Designing a nanobody against a sigma-70 region 4 protein

The target is a bacterial RNA polymerase sigma-70 region 4 domain-containing protein.

Target sequence: MDISQALQTVRSLADGTDPITGEVFPDDSPYQHPRVIRSLYEAVKALERAEEKQRREHRLPGNAGKAWNDEEDKLLVERFDAAMSTKELAQQHNRTEGAVQARLEKLGKLPLTTRPRFADRPFSTNGQGRAS

Starting nanobody, numbered sequentially along the chain: EVQLQASGGGFVQPGGSLRLSCAASGSTFSTYKIGWFRQAPGKEREFVSAIGPANYPYSYYADSVKGRFTISRDNSKNTVYLQMNSLRAEDTATYYCAPNSARLLRRKDGYWGQGTQVTVSS

Backbone model:
């Protein structure tokens, strides 16, 4: 069971509905007791944080956050000098476009920018409404 | 708060089909679980079907309607549908849509509305 499936199950319980049948639990069920409901909402919050962490790890390119080394720098410059776009470079190096642009700026291949760098782009996959 | 309105009922012969609609207003429709319920005269209201929120729209069916009814949602239209096929006389009831949540279903003011009548008769 992945985190997303577990989250949906616990959300159903917190909302007083049986996650197997879809029906509301009887009034005398433990799942209708306020203390249980409150505790399940805390569990929902914990699972939401875990889901977000997993999404960040899976959506970042494999080299995101890793240091650049001399071998990768050389390859980056060779590809840039061969007119490979920043988007293509990001794909080839398993990094964000912002990271590639920032590194090229540091290596002197692009002028330094006075505006926010693309490397500072936040994770955006949780912008849709999630009910807790 | 979400407001729901059921429509699409009518008369149909056994074996026939109808599609019910549950139209919503309100800013949070996509986060609600939506359920269909029905009540025949002299009987308690019973669960028919439910669908999860937009990002996890898992479908549930009462045993009596499995294989005959299909629930779906169109979040661009803020609408949930109940496609009812192979209708039988025992499906005759007033059908209601409501948020499928213990907290919302148990509120004094409810979400039951007027419902939509489905009559299956030869």
């Amino acid at each position: 069971m992945d985190i997303s499936q577990a989250l949906q199950t616990v959300r159903s319980l917190a909302d007083g509905t049986d996650p197997i049948t879809g029906e509301v639990f009887p009034d005398d069920s433990p799942y209708q007791h306020p203390r249980v409901i409150r505790s399940l909402y805390e569990a929902v919050k914990a699972l939401e944080r875990a889901e977000e962490k997993q999404r960040r790890e899976h959506r970042l390119p494999g080299n995101a956050g890793k240091a650049w080394n001399d071998e990768e720098d050389k390859l980056l410059v060779e590809r840039f000098d061969a007119a490979m776009s920043t988007k293509e470079l990001a794909q080839q190096h398993n990094r964000t476009e912002g990271a590639v642009q920032a590194r090229l700026e540091k290596l002197g291949k692009l002028p330094l920018t006075t505006r926010p760098r693309f490397a500072d782009r936040p994770f955006s996959t949780n912008g849709q409404g999630r009910a807790s | 708060e979400v407001q729901l309105q059921a429509s699409g009922g009518g008369f149909v012969q056994p074996g026939g089909s109808l599609r019910l609609s549950c139209a919503a207003s309100g800013s949070t429709f996509s986060t609600y679980k939506i359920g269909w319920f029905r009540q025949a005269p002299g009987k308690e209201r019973e669960f028919v079907s439910a669908i999860g929120p937009a990002n996890y729209p898992y479908s549930y069916y009462a045993d009596s309607v499995k294989g005959r009814f299909t629930i779906s949602r169109d979040n661009s239209k803020n609408t949930v549908y109940l496609q009812m096929n192979s209708l039988r006389a025992e499906d005759t009831a007033t059908y209601y849509c409501a948020p499928n949540s213990a907290r919302l279903l148990r509120r004094k003011d409810g979400y039951w509305g007027q419902g939509t009548q489905v009559t299956v008769s030869s």

Every structure and binding outcome here is computed rather than measured.

1. The binder edits T31K in CDR1 and P53Y in CDR2 replace residues with no steady target contact. Is this variant a stronger binder than the starting design? Prediction: yes, stronger, and it becomes the baseline. Y53 lies against target R11, while K31 makes no lasting contact. Binder Y56 also reaches target Q5, and binder R103 hydrogen-bonds to target Q32 and rests on I37. A ring covering the long arginine side chain is a plausible source of the gain, though neither edit is tested alone.

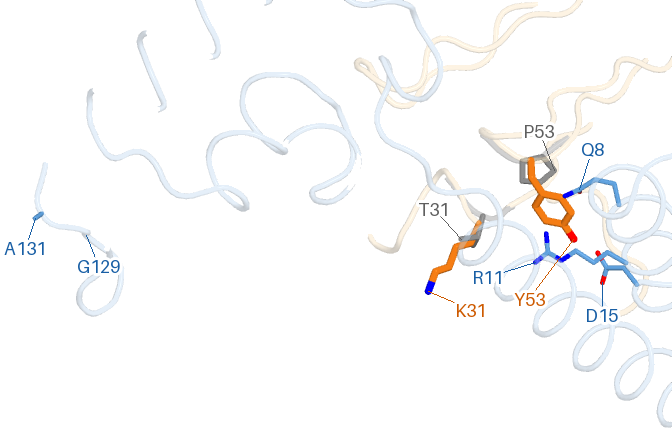
P53Y and T31K with target Q8, R11 and D15, showing old side chains in gray, new ones in orange and target residues in blue. Dashes in these pictures mark polar contacts in a single prediction; some don't hold up in repeat predictions, and the text doesn't count them.

2. Y53F and Y56F remove the hydroxyls from binder rings touching target R11 and target Q5 and Q8, respectively. Is this variant stronger or weaker than the baseline? Prediction: weaker. F53 keeps R11, and F56 meets target S4 and Q8, but binder R103 loses target Q32 and I37. The CDR2 changes may disturb how CDR3 sits.

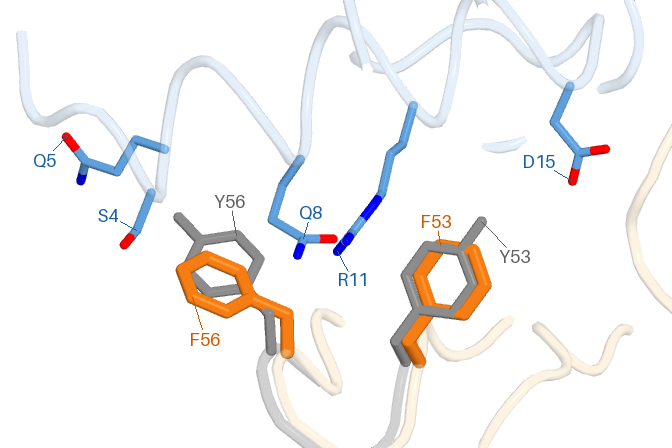
Y53F and Y56F with target S4, Q5, Q8, R11 and D15.

3. Y53S and Y56F alter the same two binder rings, which cover target R11, Q5 and Q8. What is the net effect on binding? Prediction: a large net loss, with no reliable binding arrangement. Only position 53 differs from variant 2, so serine fares worse there than phenylalanine, probably because it offers R11 so little surface.

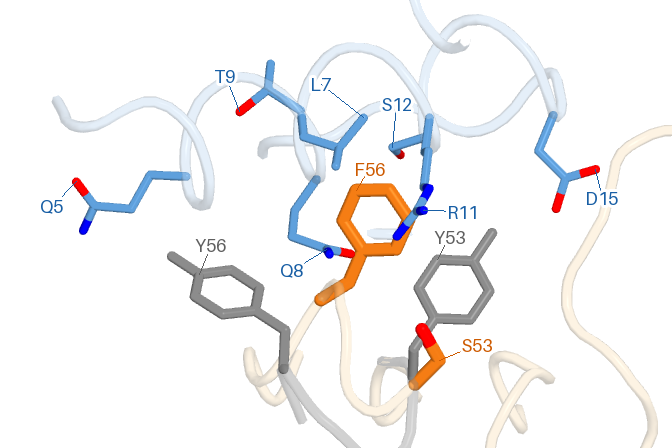
Y53S and Y56F on the baseline's pose, with target Q5, Q8, R11 and D15.

4. N100F and A102D lie in CDR3. Binder N100 hydrogen-bonds to the backbone of target G22, while A102 shares a backbone hydrogen bond with target D15 and touches G16. Which way does affinity shift? Prediction: sharply downward, and the binder finds no convincing placement. Phenylalanine cannot supply the amide's hydrogen bond, and aspartate would bring negative charge near target D15. Either could be responsible.

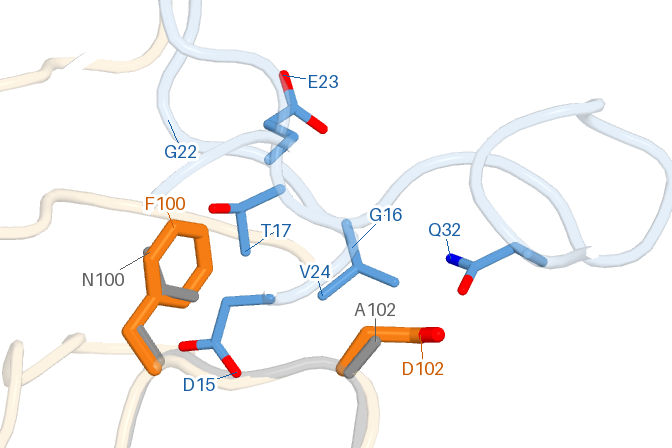
N100F and A102D on the baseline's pose, with target D15, G16 and G22.

5. K33L, Y53P and Y56F come together. Binder K33, in CDR1, forms a salt bridge with target D15 and a hydrogen bond to T17; the tyrosines cover target R11, Q5 and Q8. Would ordering this variant give a better binder? Prediction: no, a much worse one, without a dependable docked structure. Altering three contacts at once may remove too much support, but no single edit can be blamed.

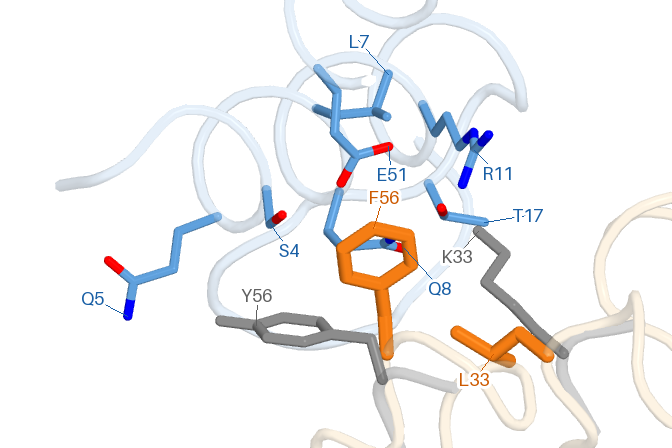
K33L and Y56F on the baseline's pose, with target Q5, Q8, R11 and T17.

6. Y56F is paired with R106A. Binder Y56 touches target Q5 and Q8, and R106, in CDR3, forms a salt bridge with target D27. What does this do to binding? Prediction: nothing notable, so the baseline stays. F56 retains Q8, A106 has no steady partner, and binder Y53 loses target R11. The D27 bridge appears dispensable here, perhaps because water competes well for those charges.

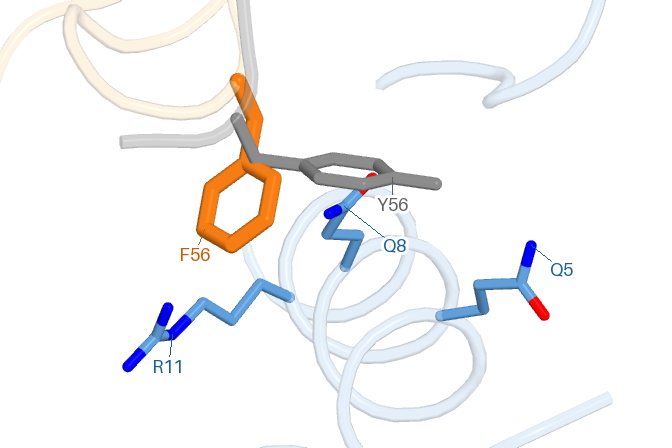
Y56F with target Q5, Q8 and R11.

7. N100R and L105G replace the binder's hydrogen-bond donor to target G22 and a CDR3 leucine that grazes target V24. Is this variant a stronger binder? Prediction: no, far weaker, with its position on the target uncertain. Arginine may be too long for the asparagine's place, or glycine may loosen the loop.

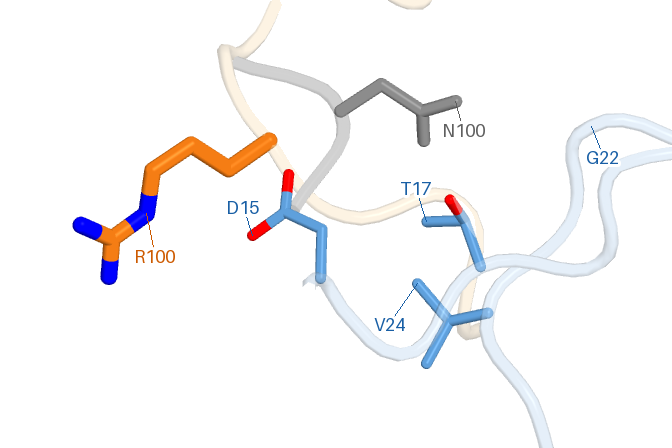
N100R on the baseline's pose, with target D15, T17, G22 and V24.

8. Y53I and S101N change the binder ring on target R11 and the CDR3 serine that hydrogen-bonds to target D15. Is the variant stronger or weaker than the baseline? Prediction: neither, about on par, and it is not kept. I53 still meets R11, while N101 both hydrogen-bonds to D15 and packs against it. Binder R103 gains target D15 and a hydrogen bond to Y41, but binder Y56 loses target Q5. A bulky aliphatic residue seems tolerable at 53, although the edits could offset each other.

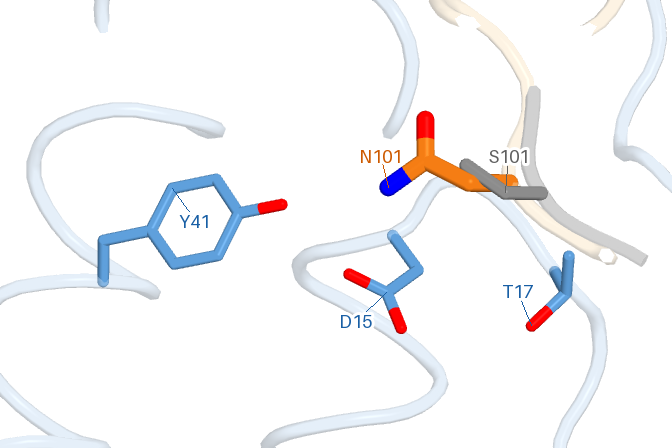
S101N with target D15, T17 and Y41.

9. S101F and R103S both affect CDR3. Binder S101 hydrogen-bonds to target D15; R103 hydrogen-bonds to target Q32 and the A14 backbone, and rests on I37. What is the net effect on binding? Prediction: a heavy loss, leaving no credible pose. Phenylalanine cannot donate a side-chain hydrogen bond, and serine lacks arginine's reach, so both sets of contacts probably suffer.

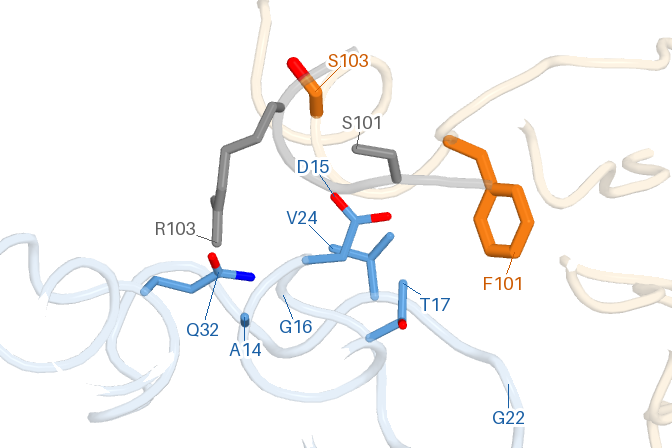
S101F and R103S on the baseline's pose, with target A14, D15 and Q32.

10. K33S and N100D replace the binder lysine that engages target D15 and T17 and the asparagine bonded to target G22. In which direction does affinity move? Prediction: steeply downward, with no trustworthy docking. Aspartate resembles asparagine in shape but cannot normally donate to a backbone carbonyl, and this pair also makes the binder more negative near D15. Their separate effects are unresolved.

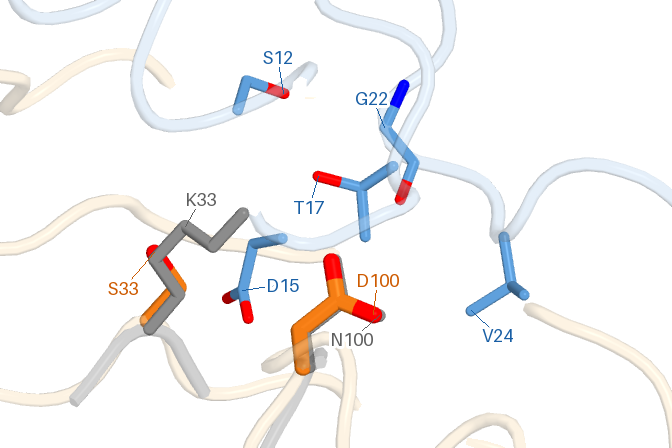
K33S and N100D on the baseline's pose, with target D15, T17 and G22.

11. N55D and Y58I in CDR2 accompany S101N. Binder N55 brushes target Q8, Y58 has no steady contact, and S101 hydrogen-bonds to target D15. Would ordering this variant give a better binder? Prediction: yes, and all three edits enter the baseline. N101 keeps the hydrogen bond and adds packing on D15, while binder R103 trades target Q32 for Y41. D55 lightly touches target Q8 and R11, and I58 has no firm contact. A closer fit at D15 and negative charge near R11 may both help.

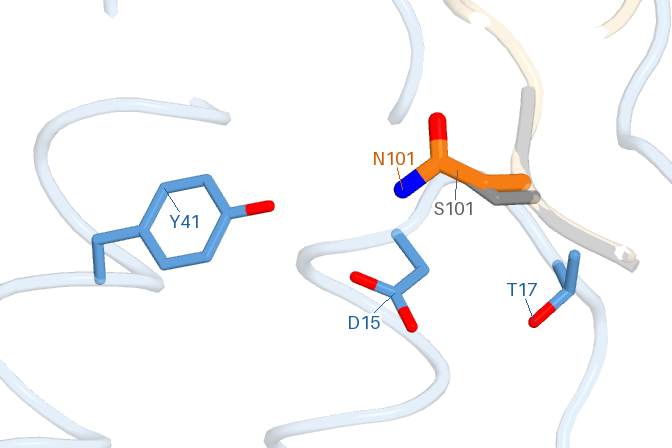
S101N with target D15, T17 and Y41.

12. K33S and Y56H replace the binder's lysine on target D15 and T17 and its tyrosine on target Q5 and Q8. What does this do to binding? Prediction: it strengthens binding, giving a new baseline. S33 only grazes D15. H56 packs against target S4 and Q8 and hydrogen-bonds to E51, though binder D55 now sits near that like-charged glutamate. The compact, polar ring may suit this site. The K33 salt bridge is not essential in this setting, which casts suspicion on N100D in variant 10.

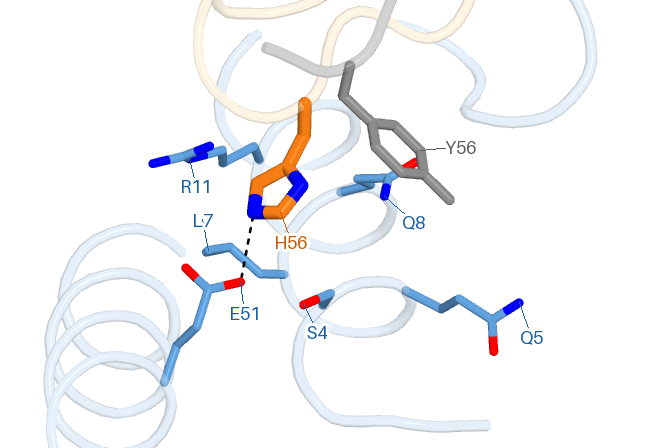
Y56H with target S4, Q5, Q8 and E51.

13. A54S changes a CDR2 residue with no steady contact, and N101L replaces the binder amide that packs on and hydrogen-bonds to target D15. Is this variant a stronger binder? Prediction: no, much weaker, and no clear bound arrangement emerges. Leucine has a similar size but no donor for the carboxylate. That is the likelier cause, although A54S could contribute.

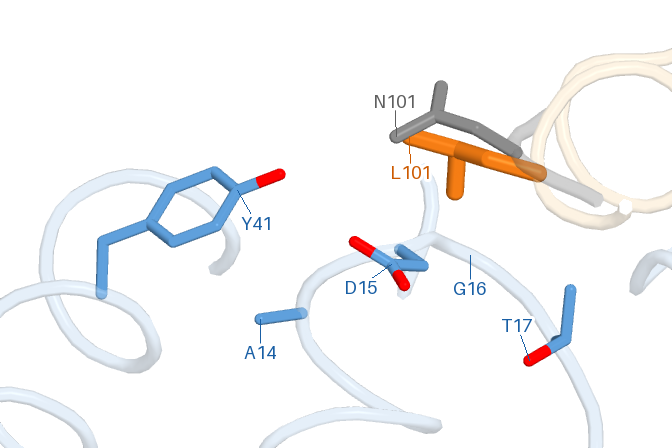
N101L on the baseline's pose, with target A14, D15, T17 and Y41.

14. Y53P, H56Y and I58Y restore three starting residues. Binder Y53 now covers target R11 and D15 and hydrogen-bonds to D15; H56 touches target S4 and Q8 and bonds to E51; I58 skims target Q8. Is the variant stronger or weaker than the baseline? Prediction: weaker. P53 only brushes Q8, Y56 keeps Q8 alone, and Y58 has no steady contact. The lost packing and hydrogen bonds probably outweigh relief of the repulsion between binder D55 and target E51.

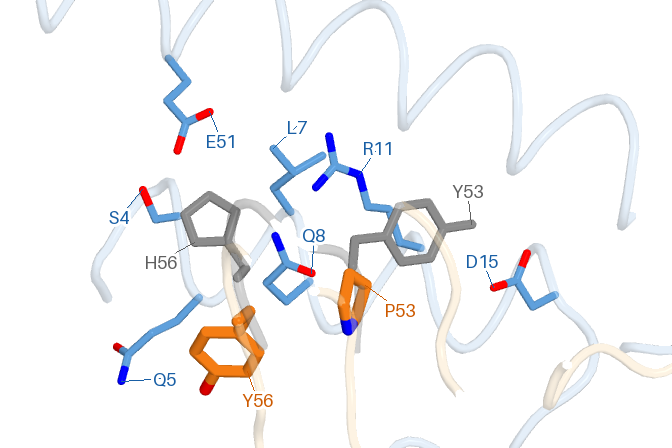
Y53P and H56Y with target S4, Q8, R11, D15 and E51.

15. Y53P and D55S replace the binder ring on target R11 and D15 and an aspartate that now forms a salt bridge with R11 while lying near target E51. What is the net effect on binding? Prediction: a net loss. Both new residues make only glancing contact with target Q8 and R11, and binder H56 loses target S4 and E51. These CDR2 residues appear to support one another.

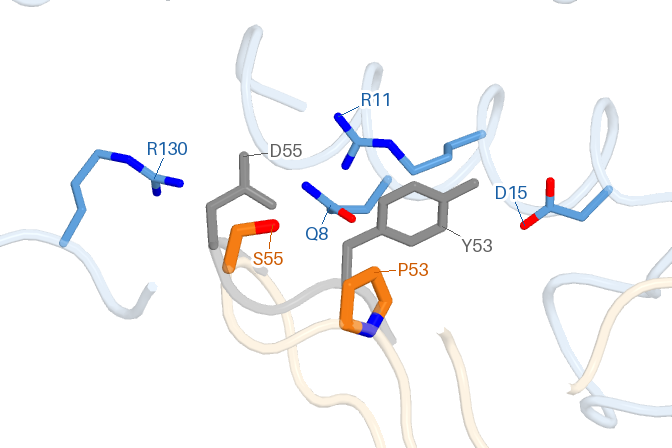
Y53P and D55S with target Q8, R11 and D15.

The best design overall is variant 12, carrying T31K, K33S, P53Y, N55D, Y56H, Y58I and S101N. It is predicted to bind far better than the starting nanobody, with moderate confidence in the modelled interface.

Final sequence: EVQLQASGGGFVQPGGSLRLSCAASGSTFSKYSIGWFRQAPGKEREFVSAIGYADHPISYYADSVKGRFTISRDNSKNTVYLQMNSLRAEDTATYYCAPNNARLLRRKDGYWGQGTQVTVSS

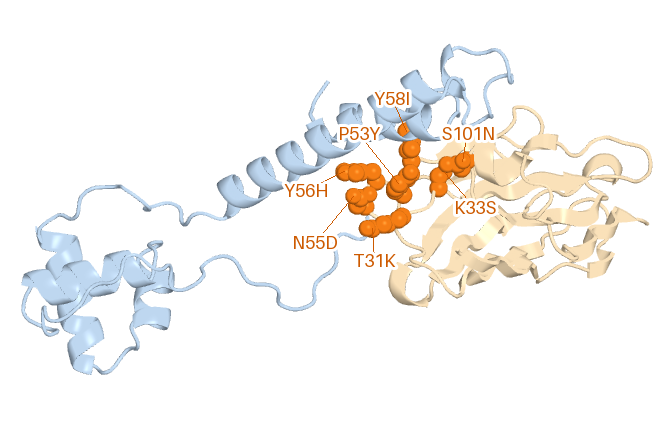
The final complex, with the target in pale blue, the binder in pale orange and side chains that differ from the start as orange spheres.

What does this target want from a binder? The predictions favor a CDR3 fitted around target D15 and the loop that follows it. That means asparagine at binder 100 for the G22 backbone, a small hydrogen-bond donor at 101 for D15, alanine at 102 against G16, and arginine at 103 reaching target A14, I37 and Y41. Binder framework residues F47 and Y60, never varied, cover target P19 through E23.

In CDR2, the predictions favor a bulky residue at 53, with tyrosine serving both target R11 and D15, aspartate at 55 for target R11, and histidine at 56 for target S4, Q8 and E51. The salt bridges from binder 33 and 106 look optional. They disfavor serine or proline at 53, hydrophobic residues at 101, aspartate at 102, serine at 103, and aromatic or charged replacements for N100, though every one of these was tried alongside other edits.